The target was the Imm33-like domain-containing protein from Burkholderia.

Target sequence: MVAIAFETLGKYPLHGERVVLSKGEKISWYFFCGGTAEQSRQFKPVHVAHLADVLPEVVRFLKMPPGSGFMIDSAGHEEIWVERDGGIEVMKIER

Starting minibinder: PKIKINELTVSKDKKQVDLKVTIEFLSGTIRNFTLKYLSNKPLKDFEMRQAVEQFVFLILRRVEGSIPFKELKDLERELTEELMSALAEAIKAN

In silico complex, binder last:
Amino acid sequence: MVAIAFETLGKYPLHGERVVLSKGEKISWYFFCGGTAEQSRQFKPVHVAHLADVLPEVVRFLKMPPGSGFMIDSAGHEEIWVERDGGIEVMKIER
Amino acid sequence: PKIKINELTVSKDKKQVDLKVTIEFLSGTIRNFTLKYLSNKPLKDFEMRQAVEQFVFLILRRVEGSIPFKELKDLERELTEELMSALAEAIKAN
């Protein structure tokens, strides 16, 4: 199961975040679109088997570990990040 | 919120931007945020601005559930303004 904020789809940037699960949590991946400081995002659960039908462009990131994320902007630029030792390391992906 | 920029540096080859801030929220809580932004190619000025925007976004994402929406909006504006000003100075120093 992953979580998608369907009302945000079609906007840019497209974001994915994989949270570290705590007690009782079953959803690690969260996908959403749009800029900063959004007041609310309504996440709905989706089976991983259906993810390619809804958001094929995120499937290749599913292997990334908990505590990581990615961003895809309207120009096709991509960034990935990981949390390390109290900070975030972002890598801009060219080409 | 009170913002202190502890570091904003652009590497000599322009392939790395280091960002560190300390934020004191209206609640009195103090948190530190750090980002290292890496690229295989020298970053153009607009790409360095994108690094600042990404840092602001990630900070807001981390705190949006823990502070009032009004404070979140103020934080977005103030972080962006202060970090973009600091970035402009860092670019001139290179």
């Amino acid at each position: 199961m992953v979580a998608i904020a369907f009302e945000t789809l079609g906007k840019y940037p497209l974001h994915g975040e994989r949270v570290v699960l705590s007690k009782g949590e079953k959803i690690s991946w969260y996908f959403f679109c749009g800029g900063t400081a959004e007041q609310s995002r309504q996440f709905k659960p989706v089976h991983v088997a259906h993810l390619a039908d809804v958001l094929p462009e995120v499937v290749r990131f599913l292997k990334m570990p908990p505590g990581s994320g990615f961003m895809i902007d309207s120009a096709g630029h991509e960034e990935i990040w990981v949390e390390r030792d109290g900070g975030i390391e972002v890598m801009k992906i060219e080409r | 919120p009170k913002i202190k920029i502890n570091e904003l540096t652009v590497s000599k080859d322009k392939k790395q931007v280091d960002l560190k801030v300390t934020i004191e929220f209206l609640s009195g809580t103090i948190r530190n945020f750090t980002l290292k932004y890496l690229s295989n190619k020298p970053l153009k000025d607009f790409e360095m601005r994108q690094a600042v925007e990404q840092f602001v976004f990630l900070i807001l994402r981390r705190v949006e559930g823990s502070i009032p929406f009004k404070e979140l909006k103020d934080l977005e504006r103030e972080l962006t303004e202060e970090l973009m000003s600091a970035l402009a100075e860092a670019i001139k120093a290179n």

Nothing was measured experimentally; all structures and binding effects are computational predictions.

## Variant 1: Q54M

Binder Q54, in helix 1, lay against target E79 and W81. Q54M yielded a tighter predicted binder and became the running best. The methionine reached target M71 and V90, suggesting that this partly hydrophobic surface suited a nonpolar side chain better than an amide.

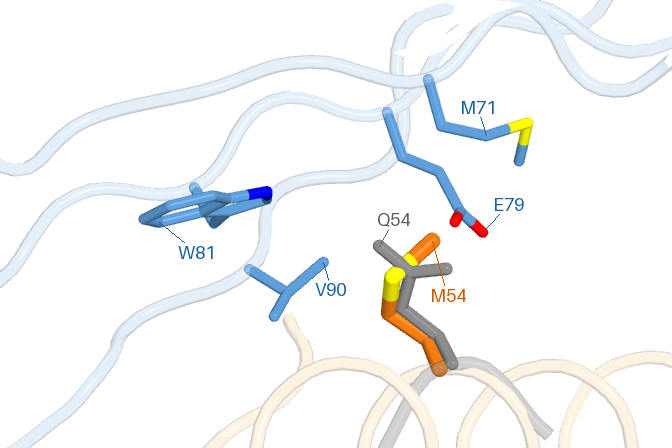
Q54M, with the old side chain gray, the new one orange, and target M71, E79, W81 and V90 blue. The close-ups each come from a single predicted structure, whose polar contacts are dashed; the text counts only contacts that most of the models share.

## Variant 2: L35K+Y37I+R62K

In binder strand 3, L35 touched target I88, while Y37 hydrogen-bonded to target E79 and rested on V90 and K92. Binder R62, in helix 1, paired with target E83 and touched I88. With these substitutions, the binder was predicted to hold the target far less firmly. No reliable pose emerged, so the likely costs of placing charge beside a hydrophobe and losing the tyrosine could not be separated.

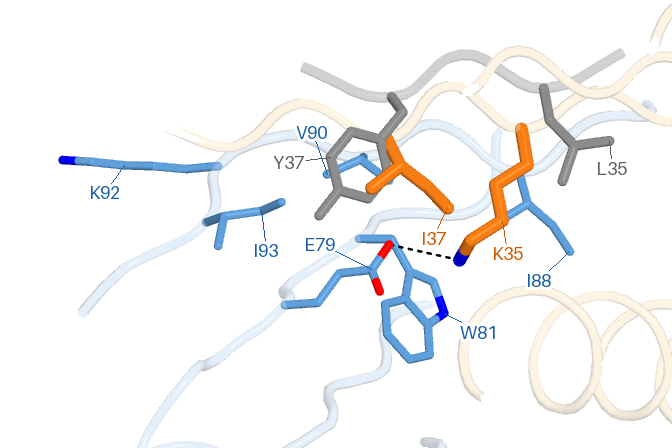
Y37I and L35K beside target E79, I88, V90 and K92.

## Variant 3: L58K

Binder L58, in helix 1, nestled against target W81 and I88. In silico, L58K's affinity fell far below the running best's. The complex could not be modelled with confidence; burying a charge against these nonpolar side chains was probably costly.

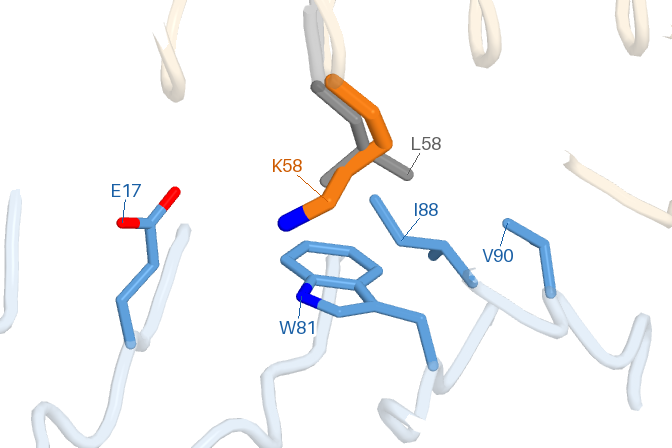
L58K among target E17, W81, I88 and V90.

## Variant 4: L35W+K36F+K73Y

Binder L35 touched target I88, and binder K36 made backbone hydrogen bonds with target I88 and V90 and a salt bridge with E89. Binder K73, in helix 2, only grazed target A37. The variant showed a large loss of predicted affinity. Its placement was uncertain; two bulky rings may have disturbed the pairing of binder and target strands.

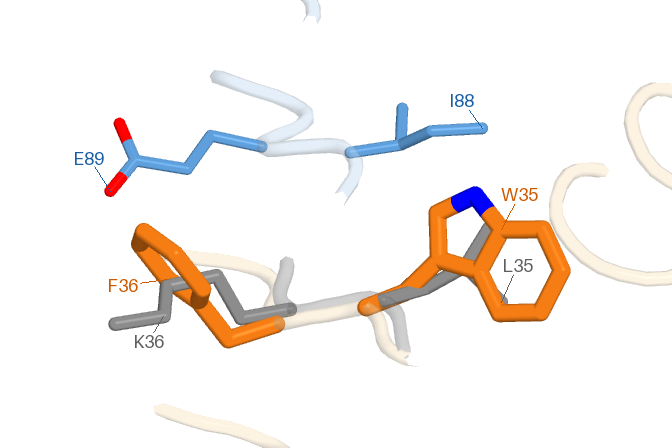
K36F and L35W, overlaid on the earlier design's pose, near target I88 and E89.

## Variant 5: L38K

Binder L38, in strand 3, touched target M91 and made backbone hydrogen bonds with V90 and K92. L38K was predicted to be about on par with the running best and was not kept. The backbone bonds survived, and the lysine took over binder K36's salt bridge to target E89, an exchange that probably added little.

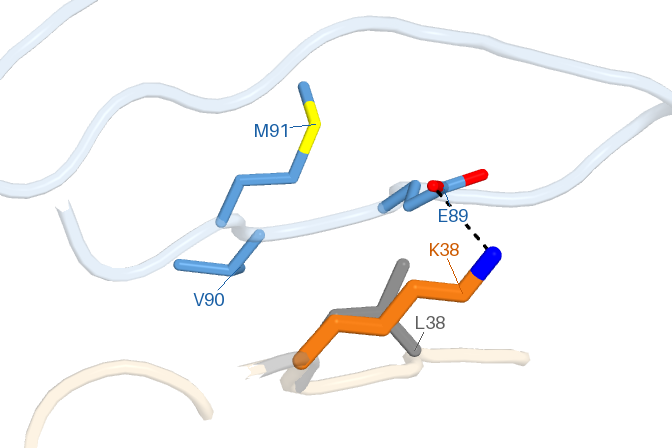
L38K beside target E89, V90 and M91.

## Variant 6: K36Y+Y37E+F57Y

Binder K36 paired with target E89, binder Y37 hydrogen-bonded to target E79, and binder F57, in helix 1, covered target H15, F32 and T36. Predicted binding worsened sharply with the three substitutions. No dependable pose remained. Repulsion between the new glutamate and target E79 was plausible, but was not tested alone.

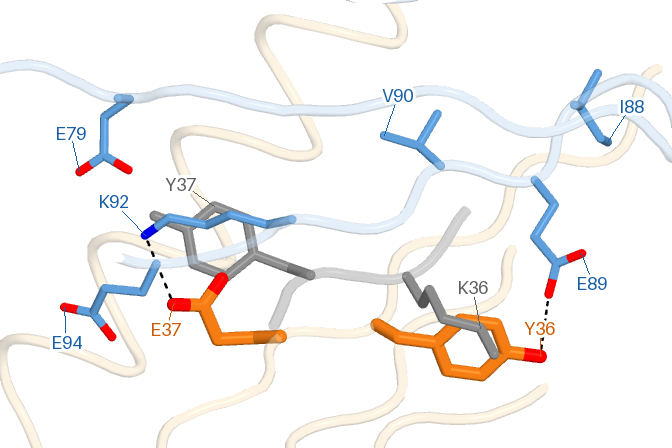
K36Y and Y37E near target E79, E89, V90 and K92.

## Variant 7: F57S

F57S removed the binder ring lying over target H15, F32 and T36. It yielded a binder predicted to be roughly equivalent to the running best, and was not retained. Serine made no lasting contact, but binder N40 gained a backbone hydrogen bond with target K92. Either the ring contributed little or such gains offset its loss.

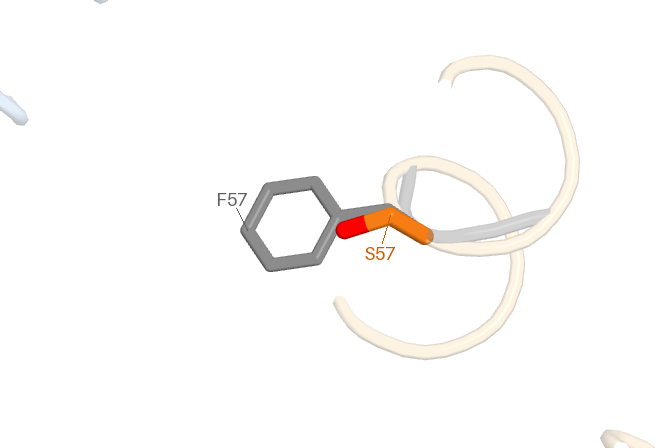
F57S, with the old binder overlaid on the new pose and no target residue near enough to draw.

## Variant 8: L35Y

Binder L35 leaned on target I88. With L35Y, the modelled binder held the target less firmly. Tyrosine still touched that isoleucine, but binder L58 and R62 no longer did, and R62 lost its salt bridge to target E83. The larger ring probably crowded helix 1 away.

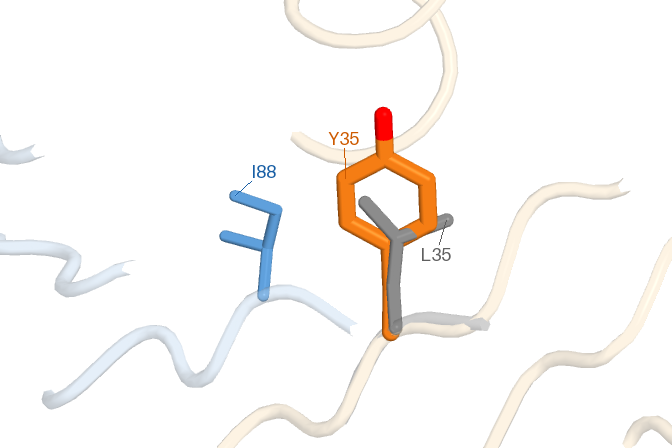
L35Y beside target I88.

## Variant 9: L35A

L35A shortened the same binder side chain next to target I88. Computed affinity declined relative to the running best. Alanine kept the contact, while binder K36 lost its salt bridge to target E89. Together with L35Y, this suggested a space sized for leucine.

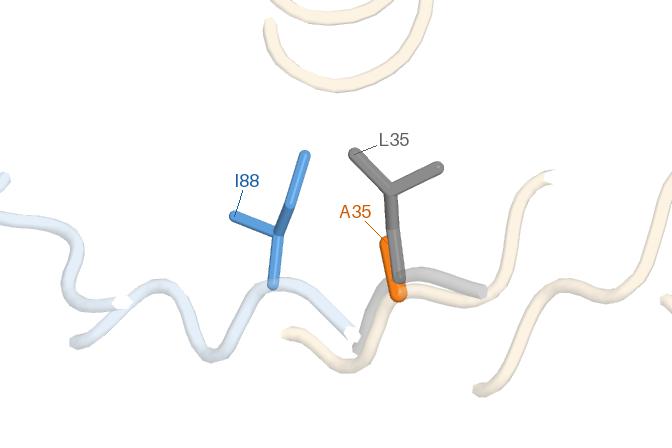
L35A beside target I88.

## Variant 10: L35Y+K36Y+F57N

Binder L35 and K36 met target I88 and E89, while binder F57 covered target H15, F32 and T36. Replacing all three brought a large loss of predicted affinity. No trustworthy pose was available to explain it, although L35Y had already been unfavorable alone.

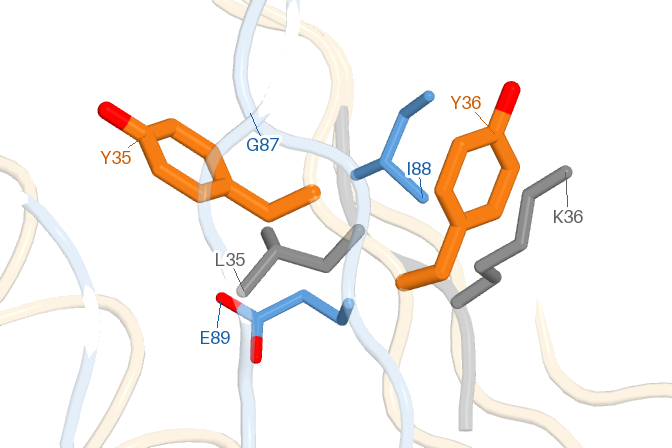
K36Y and L35Y near target G87, I88 and E89.

## Variant 11: E47K

Binder E47, in helix 1, formed a salt bridge with target K92. E47K was predicted to bind more loosely than the running best. The two lysines now sat close together, likely turning attraction into repulsion.

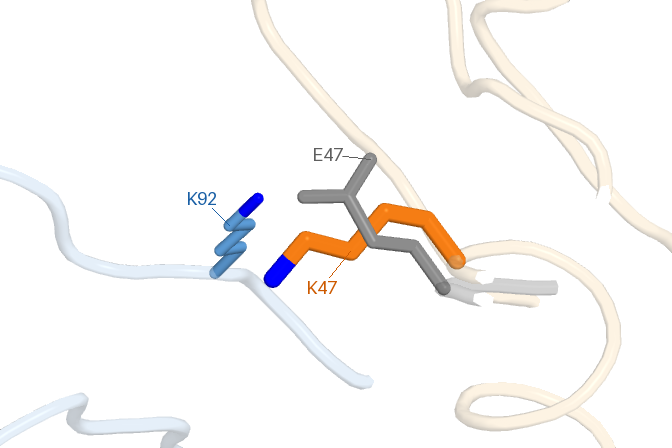
E47K beside target K92.

## Variant 12: L58A

L58A trimmed the binder leucine resting on target W81 and I88. Predicted binding worsened greatly, and the binder could not be placed reliably. Since alanine added no charge, lost hydrophobic packing offered a common explanation for this result and L58K's.

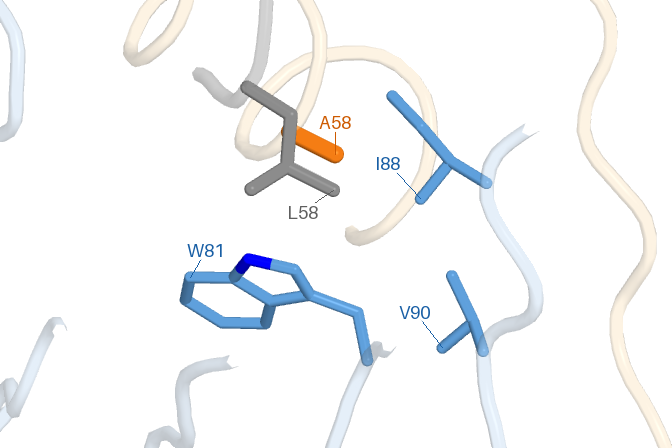
L58A among target W81, I88 and V90.

## Variant 13: Q50R

Binder Q50, in helix 1, had no consistent target contact. Q50R yielded a tighter predicted binder and joined Q54M in the running best. Arginine formed salt bridges with target D73 and E79, its length and charge apparently engaging an acidic patch that glutamine had left unused.

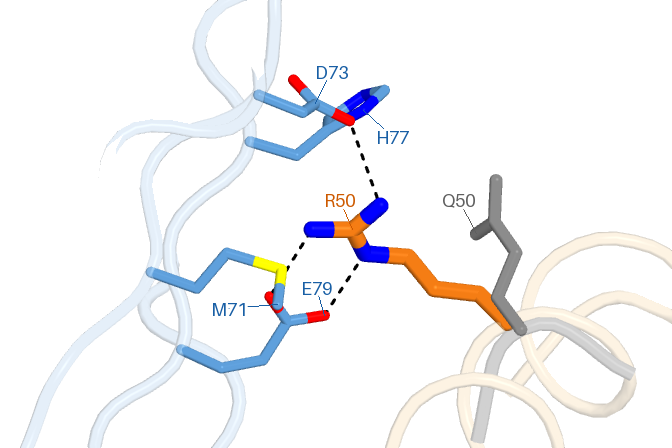
Q50R near target M71, D73, H77 and E79.

## Variant 14: M54V+R61E+E64R

Binder M54 now touched target M71, E79 and W81. Binder R61, in helix 1, paired with target E17 and touched F32, but sat near target R41, the salt-bridge partner of binder loop residue E64. With all three substitutions, the modelled binder held the target more firmly and became the running best.

The valine contacted target M71, E79 and V90. Binder E61 paired with target R41 and hydrogen-bonded to T36, while binder R64 hydrogen-bonded to the backbone of target T36 and E38. These contacts may have outweighed the like charges now placed near target E17 and R41, though no single substitution could be credited.

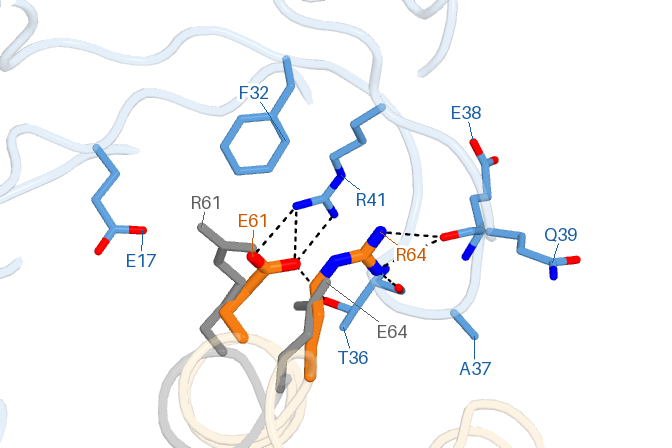
R61E and E64R near target E17, F32, T36, E38 and R41.

## Variant 15: K36R+Y37E+F57V

Binder K36 touched target E89, binder Y37 hydrogen-bonded to target E79, and binder F57 covered target H15, F32 and M71. In silico, this variant's affinity declined. Arginine gained a salt bridge with target E89, but glutamate faced the like-charged target E79, and valine reached only M71. Binder L38 also lost its backbone bond to target K92. Repulsion and frayed strand pairing may both have contributed.

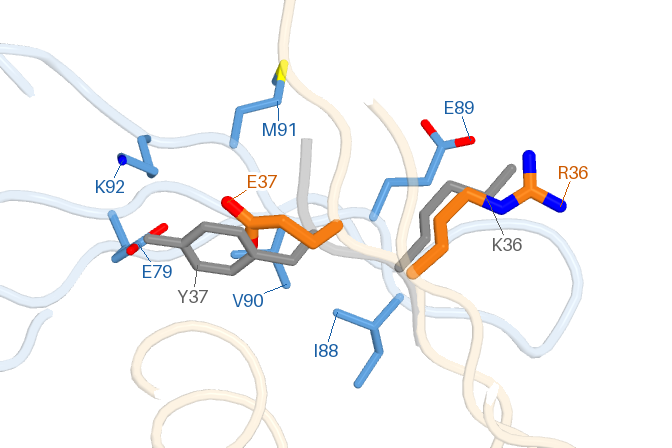
Y37E and K36R near target E79, E89, V90 and K92.

## Variant 16: V54Y+F57S+L58Y

Along binder helix 1, V54 met target M71, E79 and V90; F57 met target H15, F32 and M71; and L58 met target W81 and I88. The combination gave a large loss of predicted affinity. The binder shifted: its Y54 touched only target V90, its S57 had no stable partner, and its Y58 left target W81 and hydrogen-bonded to E83 and the G87 backbone. The tyrosines were perhaps too bulky for the original fit.

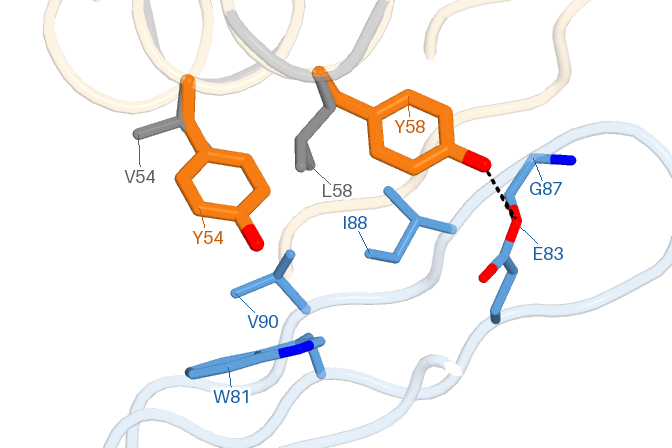
L58Y and V54Y, with the old binder overlaid on the new pose, near target W81, E83, G87, I88 and V90.

## Variant 17: L35F+E61I+L72M

Binder L35 touched target I88, binder E61 bonded with target T36 and R41, and binder L72, in helix 2, brushed target T36 and A37. The variant was expected to bind more loosely than the running best. Isoleucine retained only the contact with target F32, and binder L58 lost target I88, as it had with L35Y. Lost polar bonds and aromatic crowding were both plausible causes.

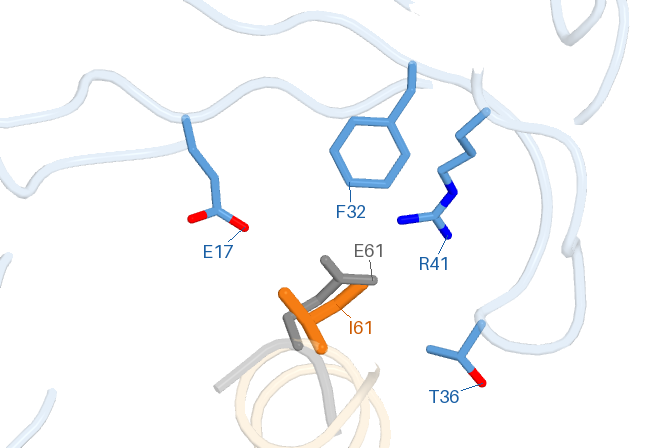
E61I among target E17, F32, T36 and R41.

## Variant 18: L60T

Binder L60, in helix 1, rested on target T36. Predicted binding held about level with L60T, which was not kept. Threonine added a hydrogen bond to target T36, but binder S39 lost one to target E94, so small changes may have cancelled.

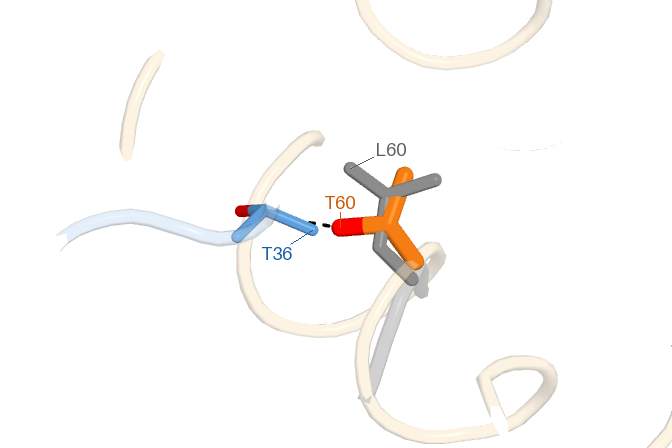
L60T beside target T36.

## The final design and the target's preferences

The overall best was variant 14, carrying Q50R+Q54V+R61E+E64R relative to the start. It was predicted to bind far better than the starting design, with a confidently modelled interface.

Final sequence: PKIKINELTVSKDKKQVDLKVTIEFLSGTIRNFTLKYLSNKPLKDFEMRRAVEVFVFLILERVRGSIPFKELKDLERELTEELMSALAEAIKAN

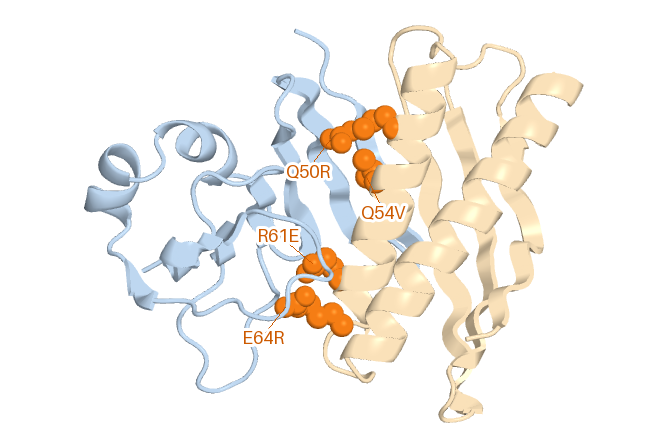
The final complex, with the target pale blue, the binder pale orange and side chains that differ from the start as orange spheres.

The predictions favored a binder that paired strand 3 with the backbone of target I88, V90 and K92 and laid helix 1 across the adjoining hydrophobic surface. Leucine was preferred at binder position 35 and especially 58, both against target I88. Binder position 54 suited methionine or, in combination, valine. Binder Y37 appeared worth keeping, though it was never changed alone.

Around this core, the predictions favored binder R50 facing target D73 and E79, and binder E47 facing target K92. Binder E61 and R64, beside the target's T36–R41 loop, were supported only jointly with V54. Binder positions 38, 57 and 60 each tolerated a polar replacement.

The predictions argued against shrinking or charging binder L58, putting alanine or aromatic bulk at binder position 35, and placing a positive charge at 47. Less certainly, they disfavored an acid at binder position 37 and tyrosines at 54 and 58.